Side-chain replacements in a nanobody modelled against a DUF2914 domain-containing protein

The target was a DUF2914 domain-containing protein from Acetobacteraceae.

Target sequence: MQPKLRTARMTVYLADGEPSFTEECHVRLNPSTNGLEVIYTDHNGQEVAYQGAERGPGHWRLRCPQNGGEASLHAFPGSLIYEGWWVECGIEGMWRIAIDAESE

Starting nanobody, numbered sequentially along the chain: QVQLQESGGGLVQPGGSLRLSCIASGRTDDLKAMGWFRQVPGKERTFVSGINLILGNTYYVNSVKGRFTISRDRAKNTVYLQMNSLKPEDTAVYYCAAVSDGRDWDYWGQGTQVTVSS

Folding the sequences together gives this model.
Amino acid sequence: MQPKLRTARMTVYLADGEPSFTEECHVRLNPSTNGLEVIYTDHNGQEVAYQGAERGPGHWRLRCPQNGGEASLHAFPGSLIYEGWWVECGIEGMWRIAIDAESE
Amino acid sequence: QVQLQESGGGLVQPGGSLRLSCIASGRTDDLKAMGWFRQVPGKERTFVSGINLILGNTYYVNSVKGRFTISRDRAKNTVYLQMNSLKPEDTAVYYCAAVSDGRDWDYWGQGTQVTVSS
């Protein structure tokens, strides 16, 4: 079964102390592989996708092959919140990713 | 505003070298990163290498690691990309880019052509 792509809000904290900002992203968790994917659209309208496997309980190390980006995200079991560090193209910071409650 | 001007592109044989330069002018005190992207016609512009101007860390896409080196001359507001062991797949227009706010690459040069061909 293909895991569902979930809409989320990503708060971006920059390491240089600039004000944080929040934007939309999408998250996919594949329970059969324990893989996590985080997808957002950059300023130029291009898709940026981070993906990787669980490295320990509630911990994912992600990579973005297109731009050499890396991230380390953590979540409690069953949580809709993923948090951790990222680095991308010479810019670094923290993410807080809150998956929207599913409505049907 | 920030203006970026690339130079150093050209035609080179496989295995050759080129050094690209990017001079930043204008309000350069607020820049926090500069870097190089490249674009092959019909494809998306992709990251090549970047340098964090505050921390000094350098970054490379895997396909260029060990062959390309990014560096800067702070006094001249200039960033360099030394490209060694060039391959035909490195053929592209190379763009210098910069970040001043957030994580957005808002400043771009006009590009310089690099062609690696026999």

Nothing was tested in the laboratory; all structures and all effects on binding were predicted by a model.

Round 1 introduced Y59→W in the binder's CDR2, where the tyrosine had packed against target V87 and G90. The replacement was expected to weaken binding, and the starting design remained the current lead. The variant could not be placed reliably on the target, so its contacts were unknown. The larger indole may have fitted poorly against this surface.

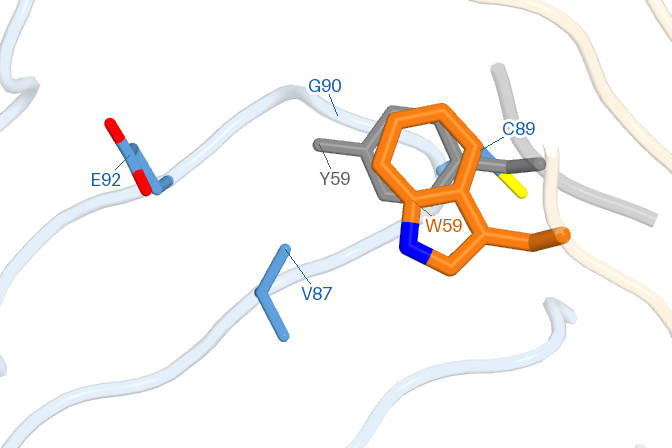
Y59→W near target V87, C89, G90 and E92, with the old side chain in gray, the new one in orange and target residues in blue. Only one of the repeated predictions is pictured each time, with dashes for its possible hydrogen bonds; the description keeps to bonds found in a majority of the models.

Round 2 tested G102→H in CDR3. The glycine's backbone had formed a hydrogen bond with target E18. After the replacement, the predicted affinity was lower, and the lead was kept. No dependable binding arrangement emerged. Glycine allows close approaches and backbone angles that other residues disfavor, and the bond to E18 may have relied on either.

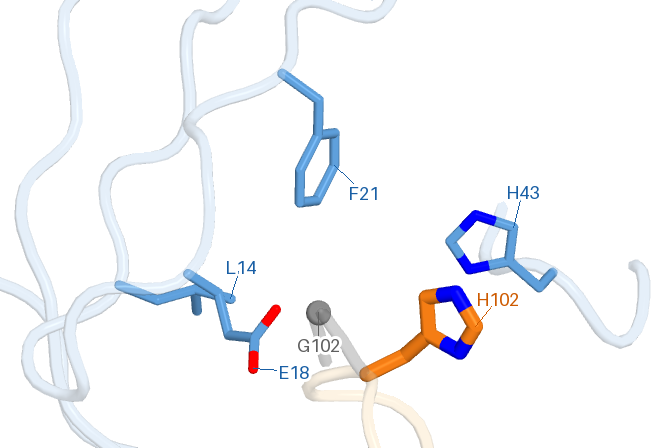
G102→H with target L14, E18, F21 and H43.

Round 3 made G102→Y at the same backbone contact with target E18. Relative to the current lead, it weakened the modelled association and was dropped. The placement was again uncertain, consistent with a position that had little tolerance for a bulky side chain.

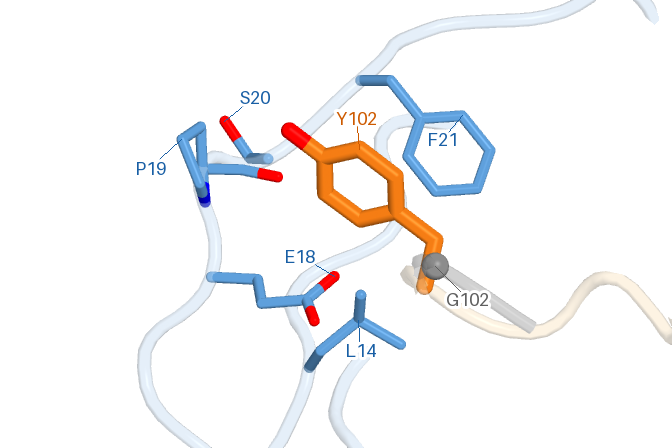
G102→Y laid onto the earlier design's pose, with target L14, E18, P19, S20 and F21.

Round 4 placed L55→K in CDR2, where the leucine had only grazed target E92. The computed verdict was an improved binder, which became the current lead. K55 formed a salt bridge with E92 and a hydrogen bond to the backbone of target G90, while binder framework residue F47 gained packing against target G68. The likely reason was that a long, flexible side chain ending in a positive charge could engage a carboxylate and a backbone carbonyl, neither of which leucine could bond with.

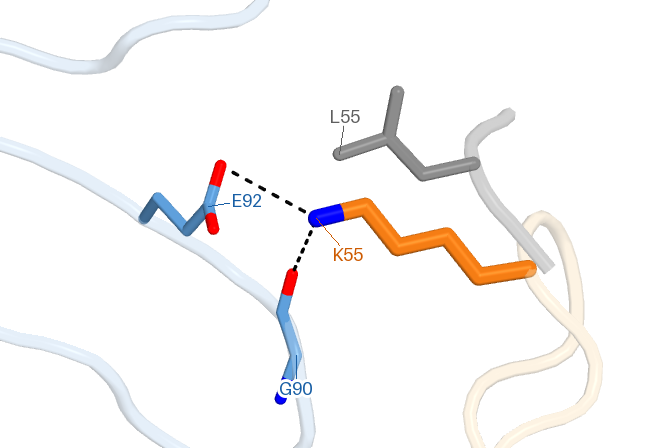
L55→K with target G90 and E92.

Round 5 combined I54→K in CDR2 with S100→P in CDR3. I54 had made no consistent contact with the target, and S100 had brushed target E18. The variant was predicted to bind more tightly than the current lead, and both replacements were carried forward. Neither new residue held a contact. Elsewhere, binder D101 no longer sat close to the like charge of target E18, and binder R103 lost its packing on target V12. Proline may have shaped the loop so as to ease that repulsion, or lysine may have complemented the acidic target at a distance; the two effects were not separated.

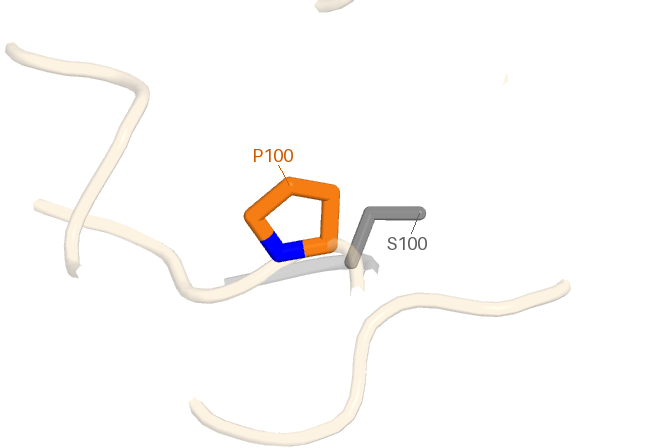
S100→P, with no target residue near enough to be drawn.

Round 6 examined Y59→R. In the current lead, the tyrosine rested against target C89 and G90. Predicted affinity decreased, and Y59 was retained. R59 formed a salt bridge with target E70, hydrogen-bonded to the backbone of G68 and packed on V87 and C89, and binder F47 also reached C89. However, hydrogen bonds were lost from binder E44 to target Q66, from binder N52 to the C89 backbone and from binder K55 to the G90 backbone. The new contacts apparently did not make up for these, suggesting that tyrosine suited the surrounding interface better.

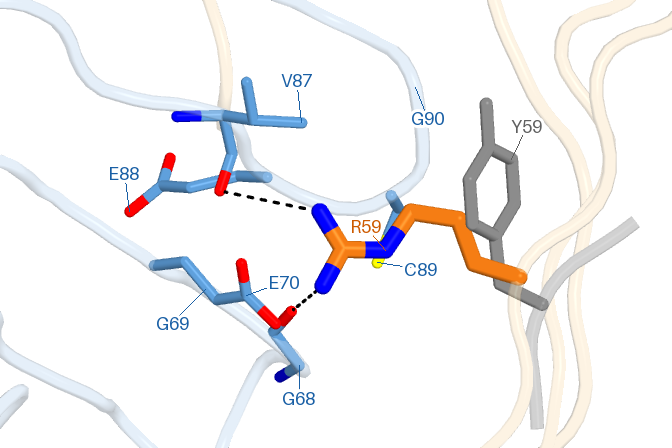
Y59→R with target G68, E70, V87, C89 and G90.

Round 7 introduced V99→T in CDR3, where the valine had packed against target I91. This replacement was expected to weaken binding greatly and was discarded. The model found no trustworthy arrangement for the complex. Threonine is close to valine in shape but has a hydroxyl in place of a methyl group, so the cost probably came from putting a polar group against a hydrophobic partner.

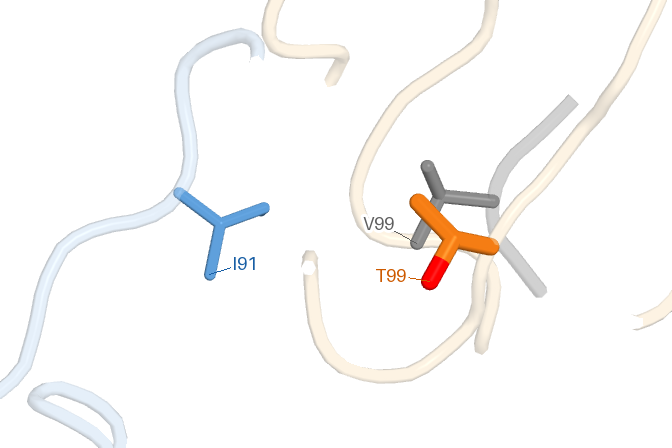
V99→T with target I91.

Round 8 tested W105→Y in CDR3. The tryptophan had packed on target C89, and its backbone had hydrogen-bonded to target N44. After the replacement, the predicted affinity was much lower, and the lead stood. The binder shifted on the target, and Y105 had only a hydrogen bond to the C89 backbone. Binder F47, Y59 and V61 picked up packing on target C89, N67 or V87, but binder E44 lost its bond to Q66, and F47 lost both its backbone bond to P65 and its packing on G68. The broad indole may have been needed to seat the binder in its earlier orientation.

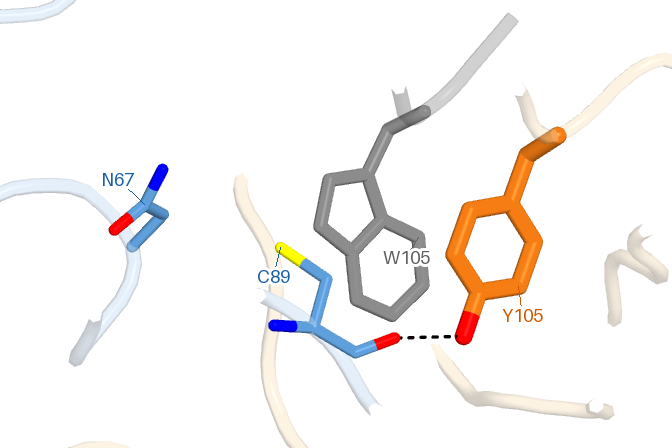
W105→Y with target N67 and C89.

Round 9 paired V99→Q with D101→L in CDR3. V99 had packed on target I91, whereas D101 had made only marginal contact with target E18. Relative to the current lead, the pair sharply weakened the modelled association and was not adopted. No reliable contacts could be assigned. A polar residue facing I91 was a plausible cause, as in round 7, although the leucine could also have contributed.

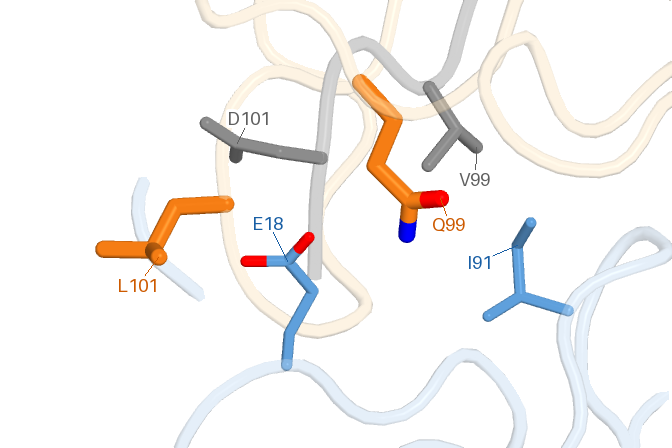
V99→Q and D101→L with target E18 and I91.

Round 10 combined K55→Y with G102→N. The lysine had bonded to target E92 and the G90 backbone, and the glycine's backbone to target E18. The computed verdict was a severely impaired binder, so the lead was unchanged. The variant's position on the target was unresolved. Tyrosine could not supply the salt bridge, and asparagine added a side chain where glycine had seemed preferable, but the share due to each was unknown.

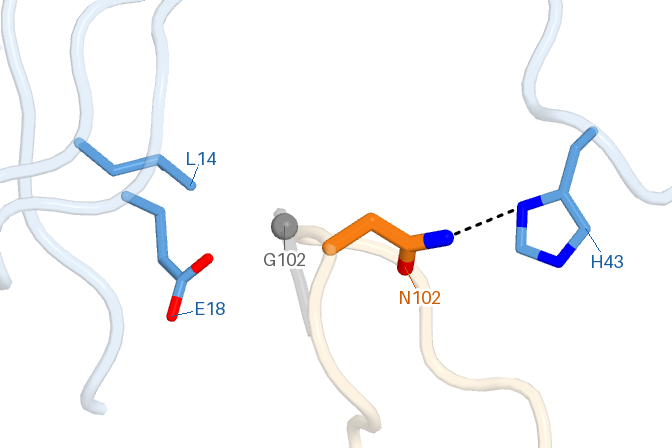
G102→N with target L14, E18 and H43.

Round 11 made Y59→F together with D104→E in CDR3. Y59 had lain against target C89 and G90; D104 had packed on target D42 and H43 and hydrogen-bonded to the H43 backbone. The variant was predicted to bind far less tightly than the current lead and was set aside. It could not be positioned with confidence, so contacts offered no explanation. Both replacements were conservative, suggesting that the tyrosine hydroxyl, the short reach of aspartate, or both mattered.

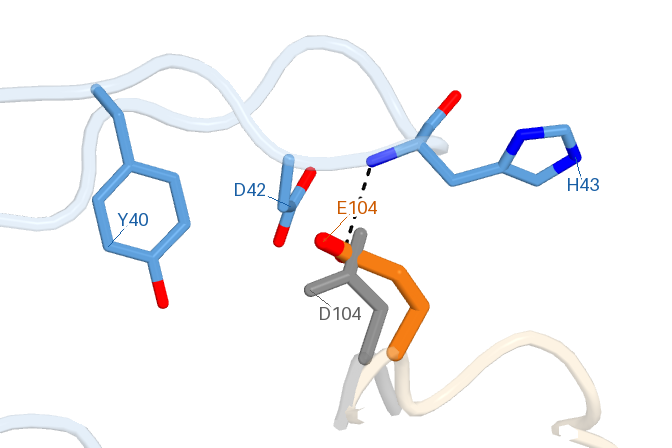
D104→E with target Y40, D42 and H43.

Round 12 joined Y59→L with R103→K in CDR3. Y59 had packed on target C89 and G90, while R103 had formed a salt bridge with target E23, hydrogen-bonded to Y40 and packed on Y40 and W86. Predicted affinity decreased, and neither replacement was kept. L59 touched target G68 instead. K103 preserved the Y40 bond and packed on V12, W86 and E88, but its salt bridge was to E88 rather than E23. Binder E44 and F47 lost their bonds to target Q66 and P65, and binder D104 its packing on target D42. Loss of the tyrosine ring or of arginine's flat guanidinium group could have been responsible.

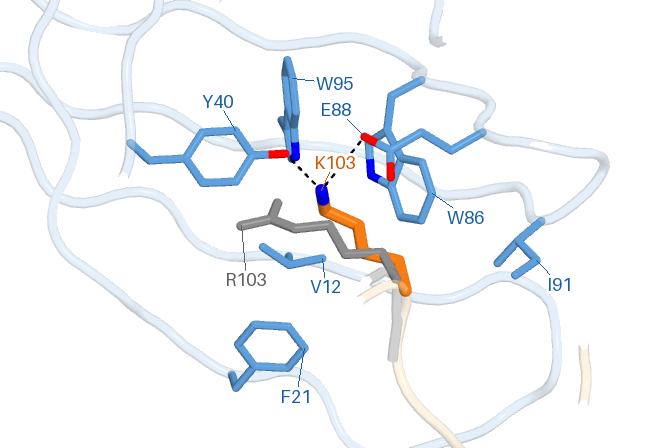
R103→K with target V12, Y40, W86, E88 and W95.

Round 13 introduced N57→E in CDR2 and D101→S in CDR3. N57 had no lasting contact with the target, and D101 lay at the fringe of target E18. The pair was expected to improve binding, and the variant became the current lead. E57 remained out of contact, and S101 still only skimmed E18. Elsewhere, binder R103 regained packing on target V12 and added a salt bridge to E88, and binder T46 packed on target P65, although D104 lost its packing on target D42. Removing a negative charge near E18 may have let CDR3 settle more favorably, but a contribution from E57 could not be excluded.

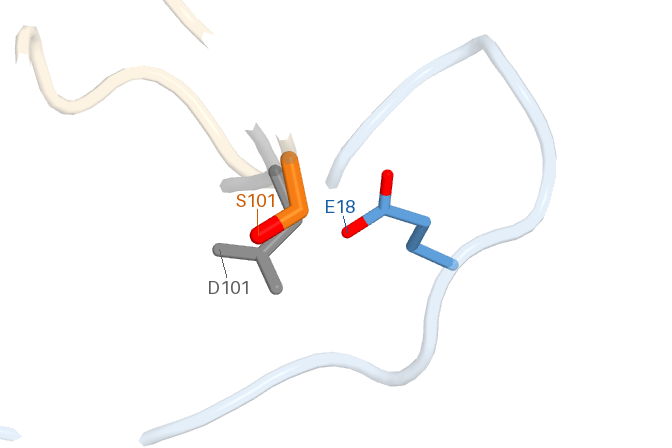
D101→S with target E18.

Round 14 tested N52→F in CDR2 with S101→Y. N52 had hydrogen-bonded to the backbone of target C89 and G90, and S101 had lightly contacted target E18. After these replacements, the predicted affinity was much lower, and the lead was retained. F52 made no stable contact, and Y101 only grazed E18 and H43. Binder F47 gained packing on C89, but binder T46 and F47 lost their contacts with target P65, and K55 lost its bond to G90. Phenylalanine's inability to replace the amide's hydrogen bonds was a likely cause, though the added bulk at position 101 was not tested separately.

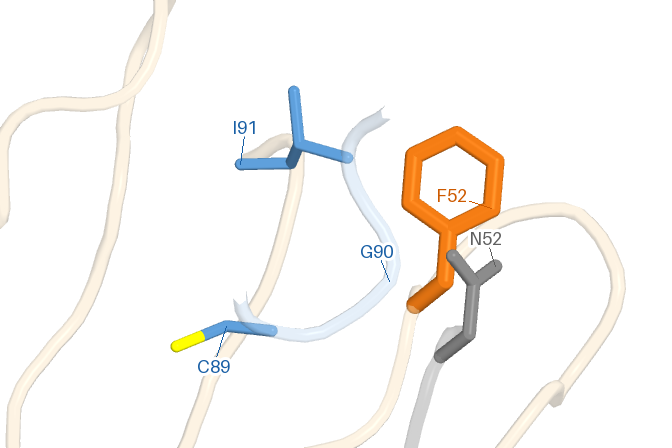
N52→F with target C89, G90 and I91.

Round 15 placed D29→F in CDR1, at a residue with no regular target contact. Relative to the current lead, it did not appreciably alter the modelled association and was not carried forward. F29 also stayed clear of the target, which probably explained why so large a chemical change mattered so little.

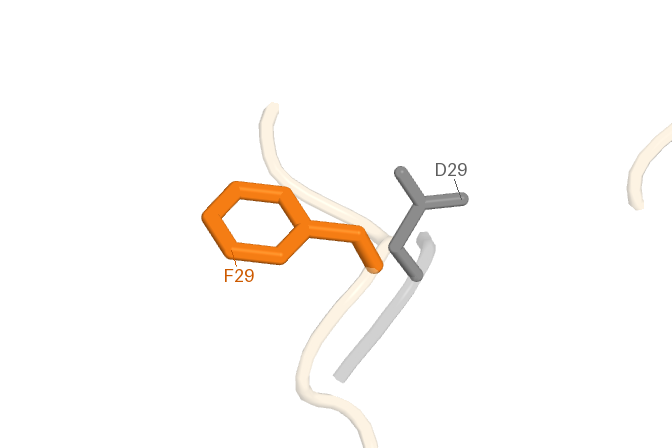
D29→F, with no target residue within drawing range.

Round 16 examined V99→I at the hydrophobic contact with target I91. The computed verdict was a roughly equivalent binder, and valine was kept. I99 still packed on I91, and binder D104 regained packing on target D42. Alongside the threonine and glutamine variants, this suggested that nonpolar character mattered more here than a small difference in size.

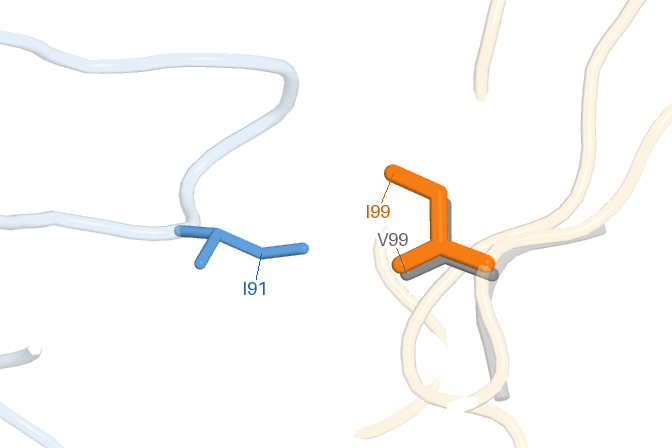
V99→I with target I91.

The best design was the lead from round 13, carrying I54→K, L55→K, N57→E, S100→P and D101→S. It was predicted to bind far better than the starting nanobody, with moderate confidence in the modelled interface.

Final sequence: QVQLQESGGGLVQPGGSLRLSCIASGRTDDLKAMGWFRQVPGKERTFVSGINLKKGETYYVNSVKGRFTISRDRAKNTVYLQMNSLKPEDTAVYYCAAVPSGRDWDYWGQGTQVTVSS

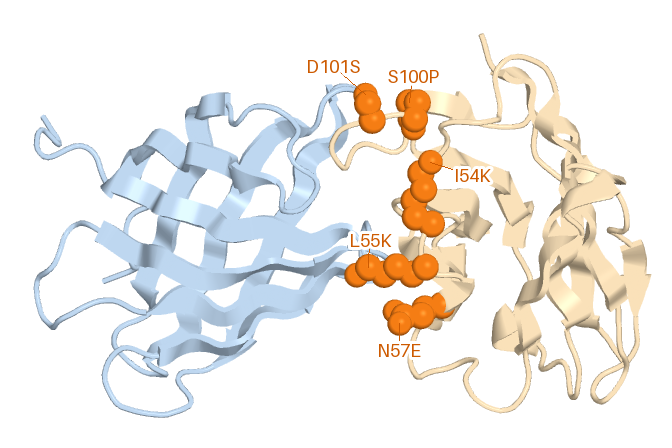
The whole final complex, with the target in pale blue, the binder in pale orange and side chains that differ from the start as orange spheres.

Overall, the predictions favored a binder that gripped the target's C89–E92 segment with both polar and nonpolar groups. Binder N52 and K55 bonded to its backbone, Y59 and W105 packed against it, and valine or isoleucine at 99 covered I91. Positive side chains met the target's acidic residues: K55 at E92, K32 at D16 and E18, and R103 at E23 and E88, where it also lay against V12, Y40, W86 and W95. Glycine was preferred at 102 for the backbone bond to E18. Binder D104 and D106 met target H43, and framework residues E44, T46 and F47 lined target P65–G68, although of these only D104 was varied, and never alone.

The predictions also favored P100 and a small, neutral residue at 101, each introduced together with a CDR2 replacement, K54 and E57 respectively. They argued against polar residues at 99, bulky side chains at 102, tyrosine at 105 and every substitute tried for Y59, and against gaining a new contact at the expense of the existing hydrogen bonds to the target's backbone.